Engineer: The target is Protein yippee-like, from Pteridaceae: MEGPRIYSCSKCRSSIAFHDDIISKAFHGKKGRAYLFADVSGVDIGPKVDRPLLTGLHTVADIKCSNCHELLGWKYLKAYEVSQKYKEGKYILEKATIMKENW

The starting minibinder is: SAIIDIIIEILEEIIDALYDYISQKENDKIAILYVEIKKLKKKGASKKKIIKVIKKLIKLIKKLIKKVKKKLKKSR

Structure prediction before any mutation:
């Protein structure tokens, strides 16, 4: 209870993100709920792709666990709509791919 | 400060509980304020500055709660 609250990879339990880095829990990913994080760790960033999302065109890169290579979500690299630019440099983690640790 | 962190956590839990009712537009407004709070904390900004942004966030959440209460009442 006294250490930082973290989210870890649900497959291998590698540490991925701090709870304190959550920006929003109200996102949707491919498999349901997703969380927007200001920062993550222990991930490999994949190639850039342009992705037409419900909120407009974005350039994103998939992120995978560095330890077990599980696909966890994506990083927003560029948002072309002005209202979406706050996402740039931020990370989506799919809720289903992460688990609470030290809670 | 510990009190500010506690307040932020409570607000996060309220937003989490309202997940199904938050529109993309409302989510954008809320997320922008959280980005601002995180920036201010990183810069070591004063408690007063951080509380000012928290007050804006509380106003938005209050409006969201009112809207959700109306929807739940009418869905019956």
């Amino acid at each position: 209870m006294e250490g930082p609250r973290i989210y870890s990879c649900s497959k291998c339990r590698s540490s991925i993100a701090f709870h304190d880095d959550i920006i929003s829990k109200a996102f949707h990913g491919k498999k349901g709920r997703a969380y927007l994080f200001a920062d993550v760790s222990g991930v490999d960033i994949g190639p850039k792709v342009d992705r037409p999302l419900l909120t407009g065109l974005h350039t994103v890169a998939d992120i995978k666990c560095s330890n077990c290579h599980e696909l966890l979500g994506w990083k927003y690299l560029k948002a072309y709509e002005v209202s979406q630019k706050y996402k740039e440099g931020k990370y989506i983690l799919e809720k289903a791919t992460i688990m609470k640790e030290n809670w | 400060s510990a009190i500010i962190d506690i307040i932020i956590e409570i607000l996060e839990e309220i937003i989490d509980a309202l997940y199904d009712y938050i529109s993309q537009k409302e989510n954008d407004k809320i997320a922008i304020l959280y980005v601002e709070i995180k920036k201010l904390k990183k810069k070591g900004a004063s408690k007063k500055k951080i509380i000012k942004v928290i007050k804006k966030l509380i106003k938005l959440i209050k409006k969201l709660i009112k809207k959700v209460k109306k929807k739940l009442k009418k869905s019956r």

Analyst: All structures and outcomes here are computed predictions, not experimental measurements.

Engineer: The first candidate is Ile22Asn. What happens when this binder loop residue, which only grazes the target's Ala26, turns polar?

Analyst: Computed binding goes down, and the binder cannot be placed reliably. So marginal a contact hardly explains that; isoleucine may support the binder's own loop.

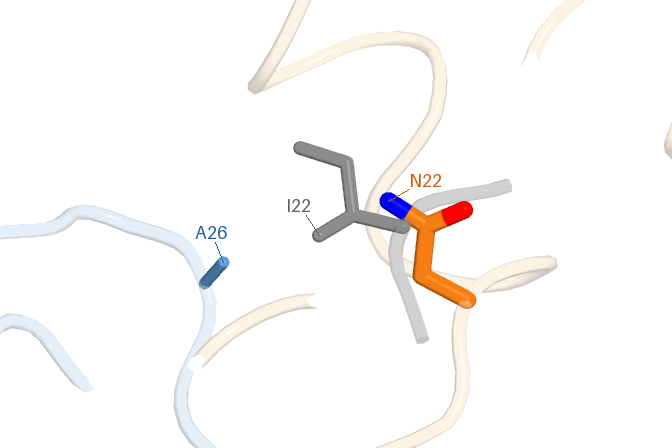
Ile22Asn beside target Ala26, with the old side chain gray, the new one orange and target residues blue. Here and below, any dashes link polar atoms that lie close in one sampled model; only those that persist from model to model count as bonds in the text.

Engineer: What about Asp16Trp+Ile22Tyr+Gln24Tyr? In the first helix, Asp16 rests against target Lys25 and forms a salt bridge with Arg33. In the second, Gln24 touches target Thr55.

Analyst: The combination is predicted to be damaging and leaves the pose uncertain. Three aromatic rings may crowd the interface, but their effects cannot be separated here.

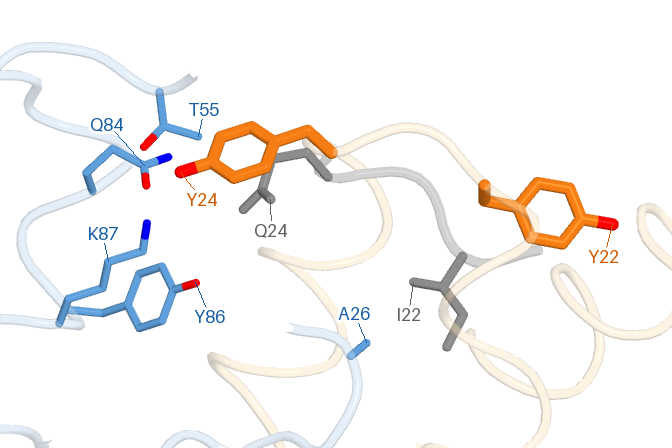
Gln24Tyr and Ile22Tyr overlaid on the earlier design's pose, near target Ala26, Thr55 and Tyr86.

Engineer: And Asp16Trp alone, replacing the acid beside target Lys25 and Arg33?

Analyst: Computed binding drops, again without a dependable pose. A bulky, neutral ring probably suits those positive neighbours less than a carboxylate does.

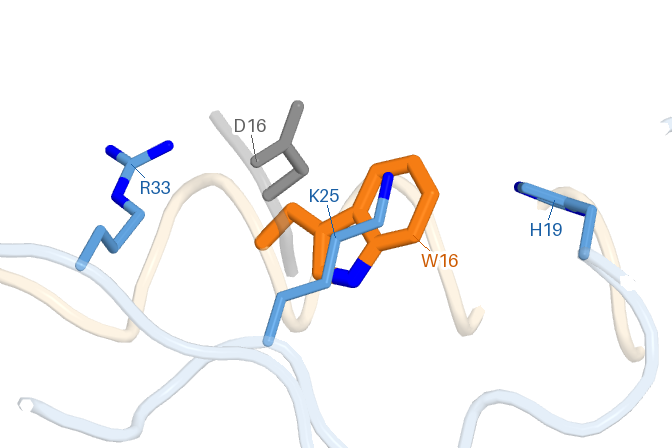
Asp16Trp with target His19, Lys25 and Arg33.

Engineer: Asp28Leu+Ala31Leu+Tyr34Trp changes the second helix. Asp28 hydrogen-bonds to target Gln84 and Tyr86, Ala31 sits against Tyr86, and Tyr34 against target Ile23.

Analyst: Computed binding goes down, and no clear arrangement emerges. Leucine cannot make Asp28's hydrogen bonds, and the added bulk may not fit, though no single mutation can be blamed.

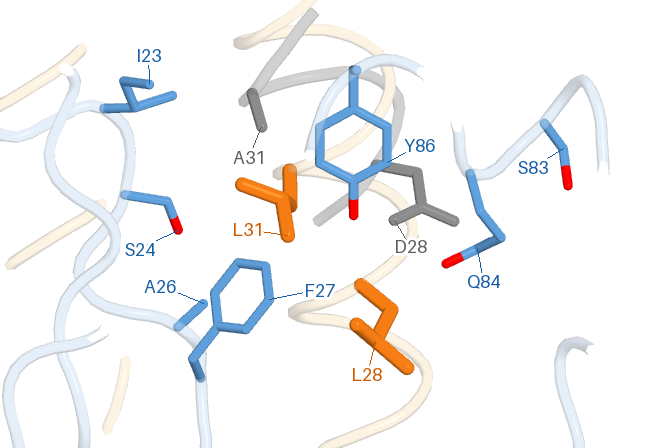
Ala31Leu and Asp28Leu near target Phe27, Gln84 and Tyr86.

Engineer: How does Gln24Glu+Ala31Phe+Ile32Thr fare? Gln24 meets target Thr55, while Ala31 and Ile32 both lie against target Tyr86.

Analyst: It is predicted to be damaging, with the placement unresolved. Enlarging one neighbour of Tyr86 and making another polar may spoil the fit, but the new charge could also matter.

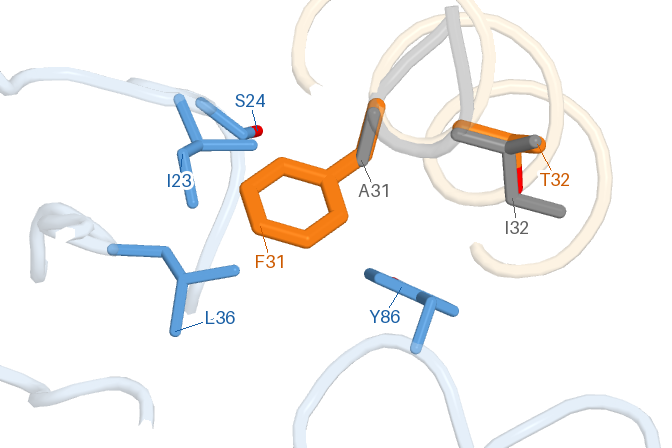
Ala31Phe and Ile32Thr overlaid on the earlier design's pose, near target Ile23 and Tyr86.

Engineer: Asp28Phe puts a ring where the acid hydrogen-bonds to target Gln84 and Tyr86. What follows?

Analyst: Computed binding falls and the pose is unreliable. With the mutation isolated, the likely reading is that this site favors a small hydrogen-bond acceptor over a hydrophobic group.

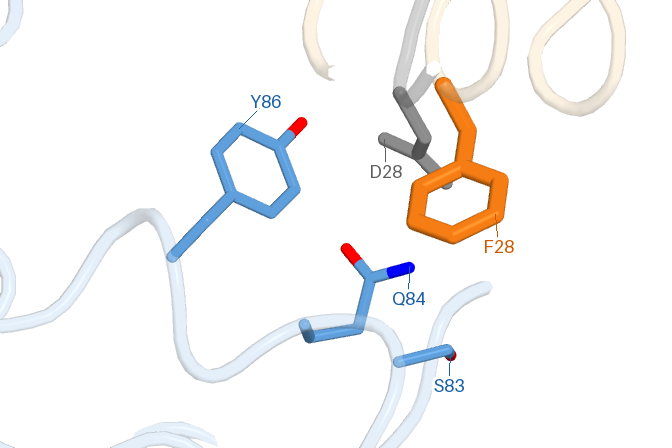
Asp28Phe with target Ser83, Gln84 and Tyr86.

Engineer: What does Ile22Glu do to the binder's loop, at that faint contact with target Ala26?

Analyst: Like asparagine, glutamate is predicted to be damaging and yields no trustworthy complex. That fits a structural role for isoleucine without proving one.

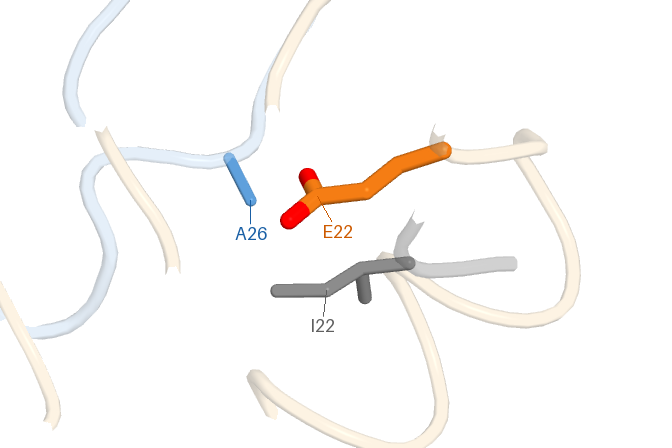
Ile22Glu beside target Ala26.

Engineer: Next is Tyr19Ile+Ile22Met+Ala31Val. Loop residue Tyr19 touches target Ala26, His28 and Arg33 and hydrogen-bonds to His28. The binder's Ile22 is near Ala26, and its Ala31 meets Tyr86.

Analyst: Computed binding goes down, with no settled pose. Methionine keeps position 22 hydrophobic, so isoleucine's shape may matter too, but either accompanying mutation could be responsible. The starting design remains the incumbent.

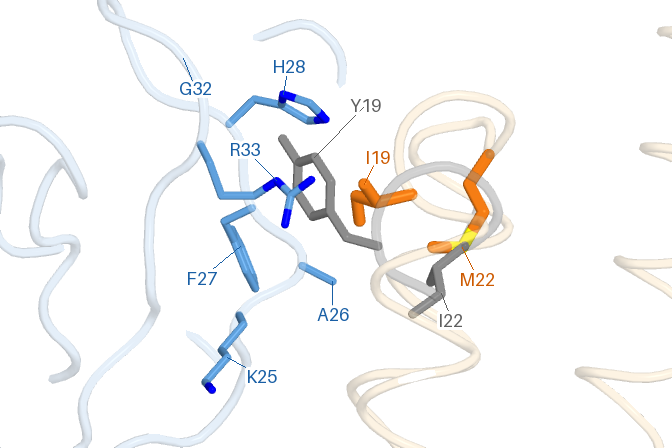
Tyr19Ile and Ile22Met near target Ala26, His28 and Arg33.

Engineer: And Glu12Leu, in the first helix? The glutamate only brushes the target's His19 and Ile22.

Analyst: Computed binding goes up by a large margin, making this the incumbent. Leu12 nestles against the target's Ile22 and Lys25. Elsewhere, binder Glu9 gains contact and a hydrogen bond with His19, and Asp16 gains a salt bridge with Lys25. Replacing a poorly used charge with a hydrophobic side chain probably seats the helix better.

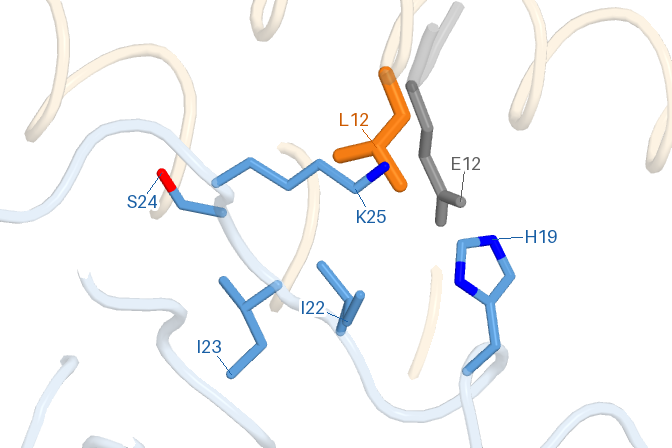
Glu12Leu with target His19, Ile22 and Lys25.

Engineer: On that background, Asp16Glu lengthens the acid that now pairs with target Lys25 and Arg33. Does it matter?

Analyst: It is predicted to be advantageous and is carried forward. Glu16 retains Lys25, trades Arg33 for a salt bridge with target Lys95, and hydrogen-bonds to target Tyr35, although binder Glu9 loses its hydrogen bond to His19. Unlike tryptophan, glutamate preserves the charge, and its extra reach seems to find better partners.

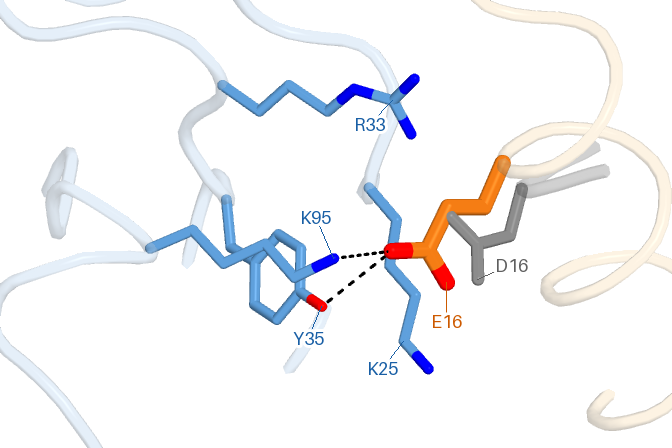
Asp16Glu with target Lys25, Arg33, Tyr35 and Lys95.

Engineer: Glu9Asp shortens another acid in that helix, one that forms a salt bridge with target Arg5 and leans on His19.

Analyst: The mutation is predicted to be tolerated, with no clear gain, so the incumbent stays. Asp9 keeps the salt bridge and hydrogen-bonds to His19. Charge appears more important than length here.

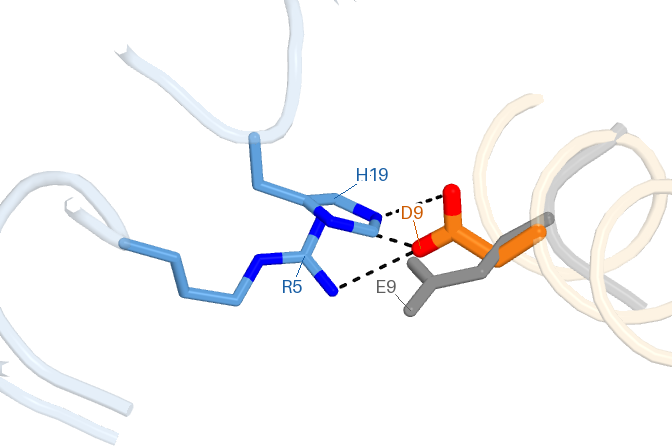
Glu9Asp with target Arg5 and His19.

Engineer: What of Tyr34Met+Val35Ile+Lys38Leu in the second helix? All three original residues touch target Ile23. Lys38 also contacts the target's Asp21 and Ile22 and hydrogen-bonds to the backbone of its Asp20 and Ile22.

Analyst: Computed binding goes up, and this becomes the incumbent. All three replacements contact Ile23, and Ile35 also reaches target Tyr86 and Lys90. Binder Tyr19 and Ala31 gain contact with target Phe27, while Asn27 loses it and Leu12 leaves Lys25. A better hydrophobic fit around Ile23 may outweigh the lysine's lost hydrogen bonds, but the credit belongs to the set.

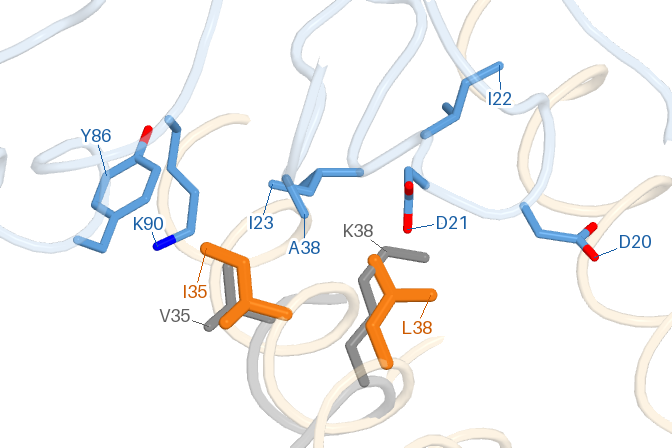
Lys38Leu and Val35Ile near target Ile22, Ile23, Tyr86 and Lys90.

Engineer: Binder Asn27, in the same helix, now hydrogen-bonds to the backbone of target Ala26. How does Asn27Gln compare?

Analyst: Computed binding is essentially unchanged, and the mutation is not kept. Gln27 preserves that bond and touches target Phe27, while binder Tyr19 loses Phe27 and Leu38 loses Ile23. Either amide seems to serve.

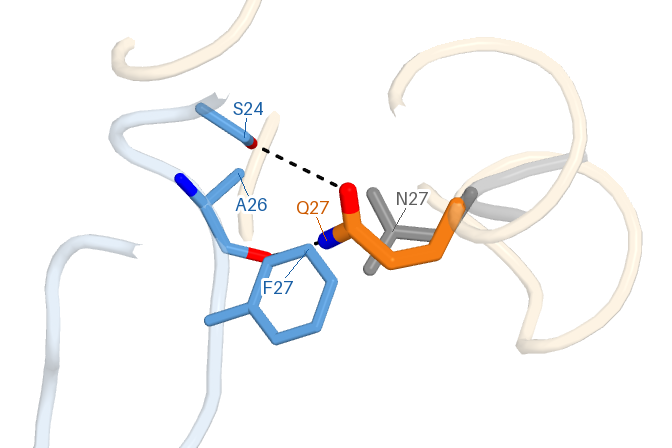
Asn27Gln with target Ser24, Ala26 and Phe27.

Engineer: Tyr19Ala removes a ring that touches target Ala26, Phe27 and Arg33 and hydrogen-bonds to His28. What is the effect?

Analyst: It is predicted to be tolerated, and the incumbent stands. Ala19 retains only Ala26, while binder Asn27 exchanges its backbone hydrogen bond for contact with Phe27. Despite its many neighbours, the tyrosine apparently contributes little overall.

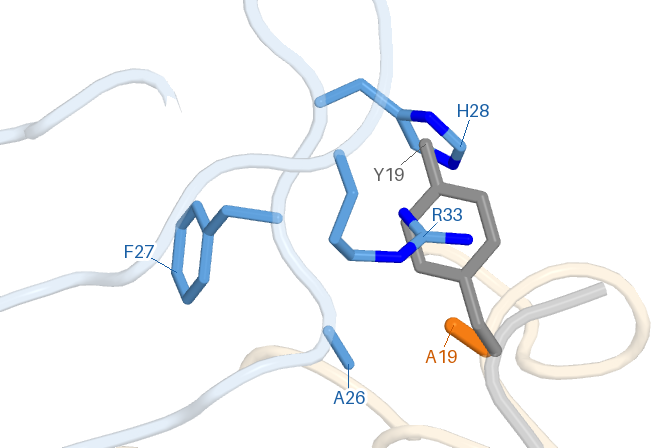
Tyr19Ala with target Ala26, Phe27, His28 and Arg33.

Engineer: Then Ile15Val+Tyr19Ala+Ser23Thr? Besides trimming that ring, it alters first-helix Ile15, which skims target Ser24 and Ala26, and loop Ser23, which has no consistent target partner.

Analyst: Computed binding holds about level, so nothing is adopted. Val15 remains marginal, Thr23 finds no steady partner, and Ala19 touches Ala26. Binder Asp20 gains a hydrogen bond to target His28, perhaps standing in for the tyrosine's.

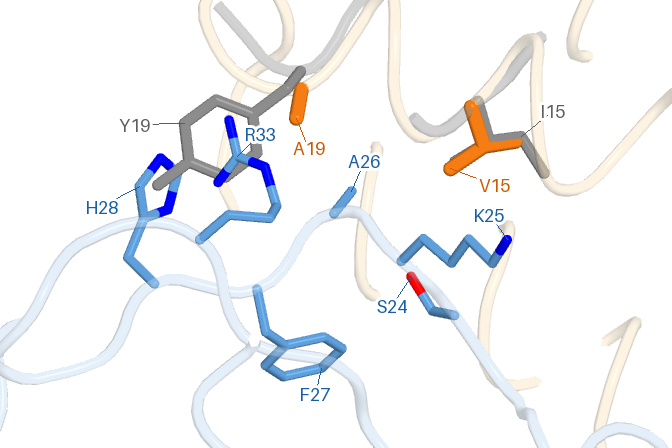
Tyr19Ala and Ile15Val near target Ser24, Ala26 and His28.

Engineer: How do Glu9Asp+Tyr19Ala+Asn27Gln behave together? Glu9 pairs with target Arg5, Tyr19 hydrogen-bonds to His28, and Asn27 to Ala26's backbone.

Analyst: They are predicted to be neutral together, as they are separately. Asp9 keeps Arg5 and Ala19 keeps Ala26, but Gln27 makes only glancing contacts. Binder Asp20 again bonds to His28, and Leu12 regains Lys25, possibly offsetting the losses. The incumbent stays.

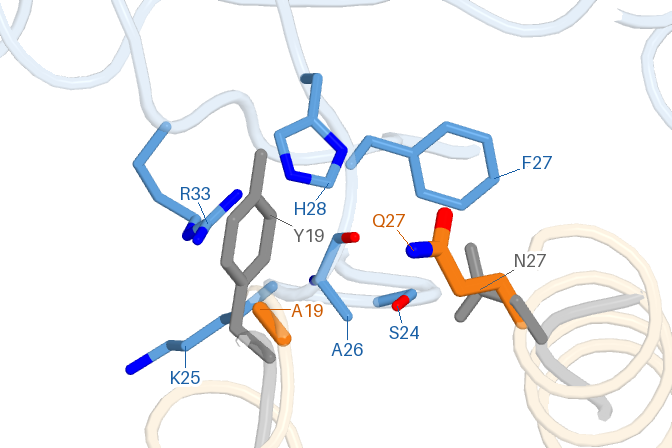
Tyr19Ala and Asn27Gln near target Ala26, Phe27 and His28.

Engineer: Which design comes out best overall?

Analyst: The one carrying Glu12Leu+Asp16Glu+Tyr34Met+Val35Ile+Lys38Leu. Its predicted binding is far better than the starting design's, and its interface is modelled with confidence.

Its sequence is: SAIIDIIIEILLEIIEALYDYISQKENDKIAILMIEILKLKKKGASKKKIIKVIKKLIKLIKKLIKKVKKKLKKSR

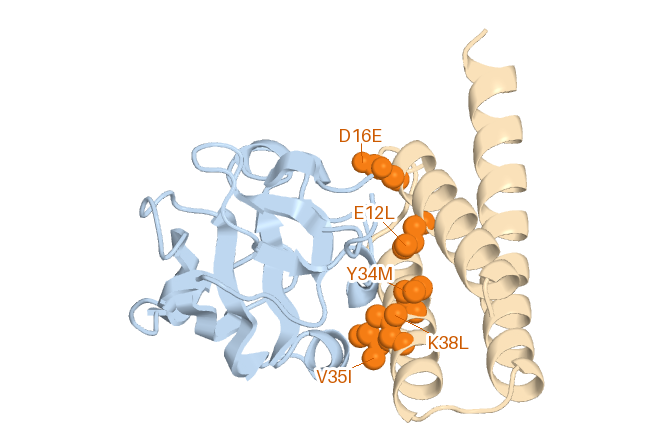
The final complex, with the target pale blue, the binder pale orange and side chains that differ from the start as orange spheres.

Engineer: So what does this target want from a binder?

Analyst: On the first helix, the predictions favor leucine at 12 against the target's Ile22, flanked by acids: either length at 9 for Arg5, and glutamate at 16 for Lys25, Tyr35 and Lys95. On the second, they favor aspartate at 28 for target Gln84 and Tyr86, and the hydrophobic set Met34, Ile35 and Leu38 around target Ile23. Binder position 19 tolerates alanine, and 27 accepts either amide.

The predictions argue against large aromatics at binder positions 16 and 28, and against polar replacements for the binder's Ile22. Keeping Ala31 small beside target Phe27 and Tyr86 also looks prudent, although larger residues appear there only alongside other mutations.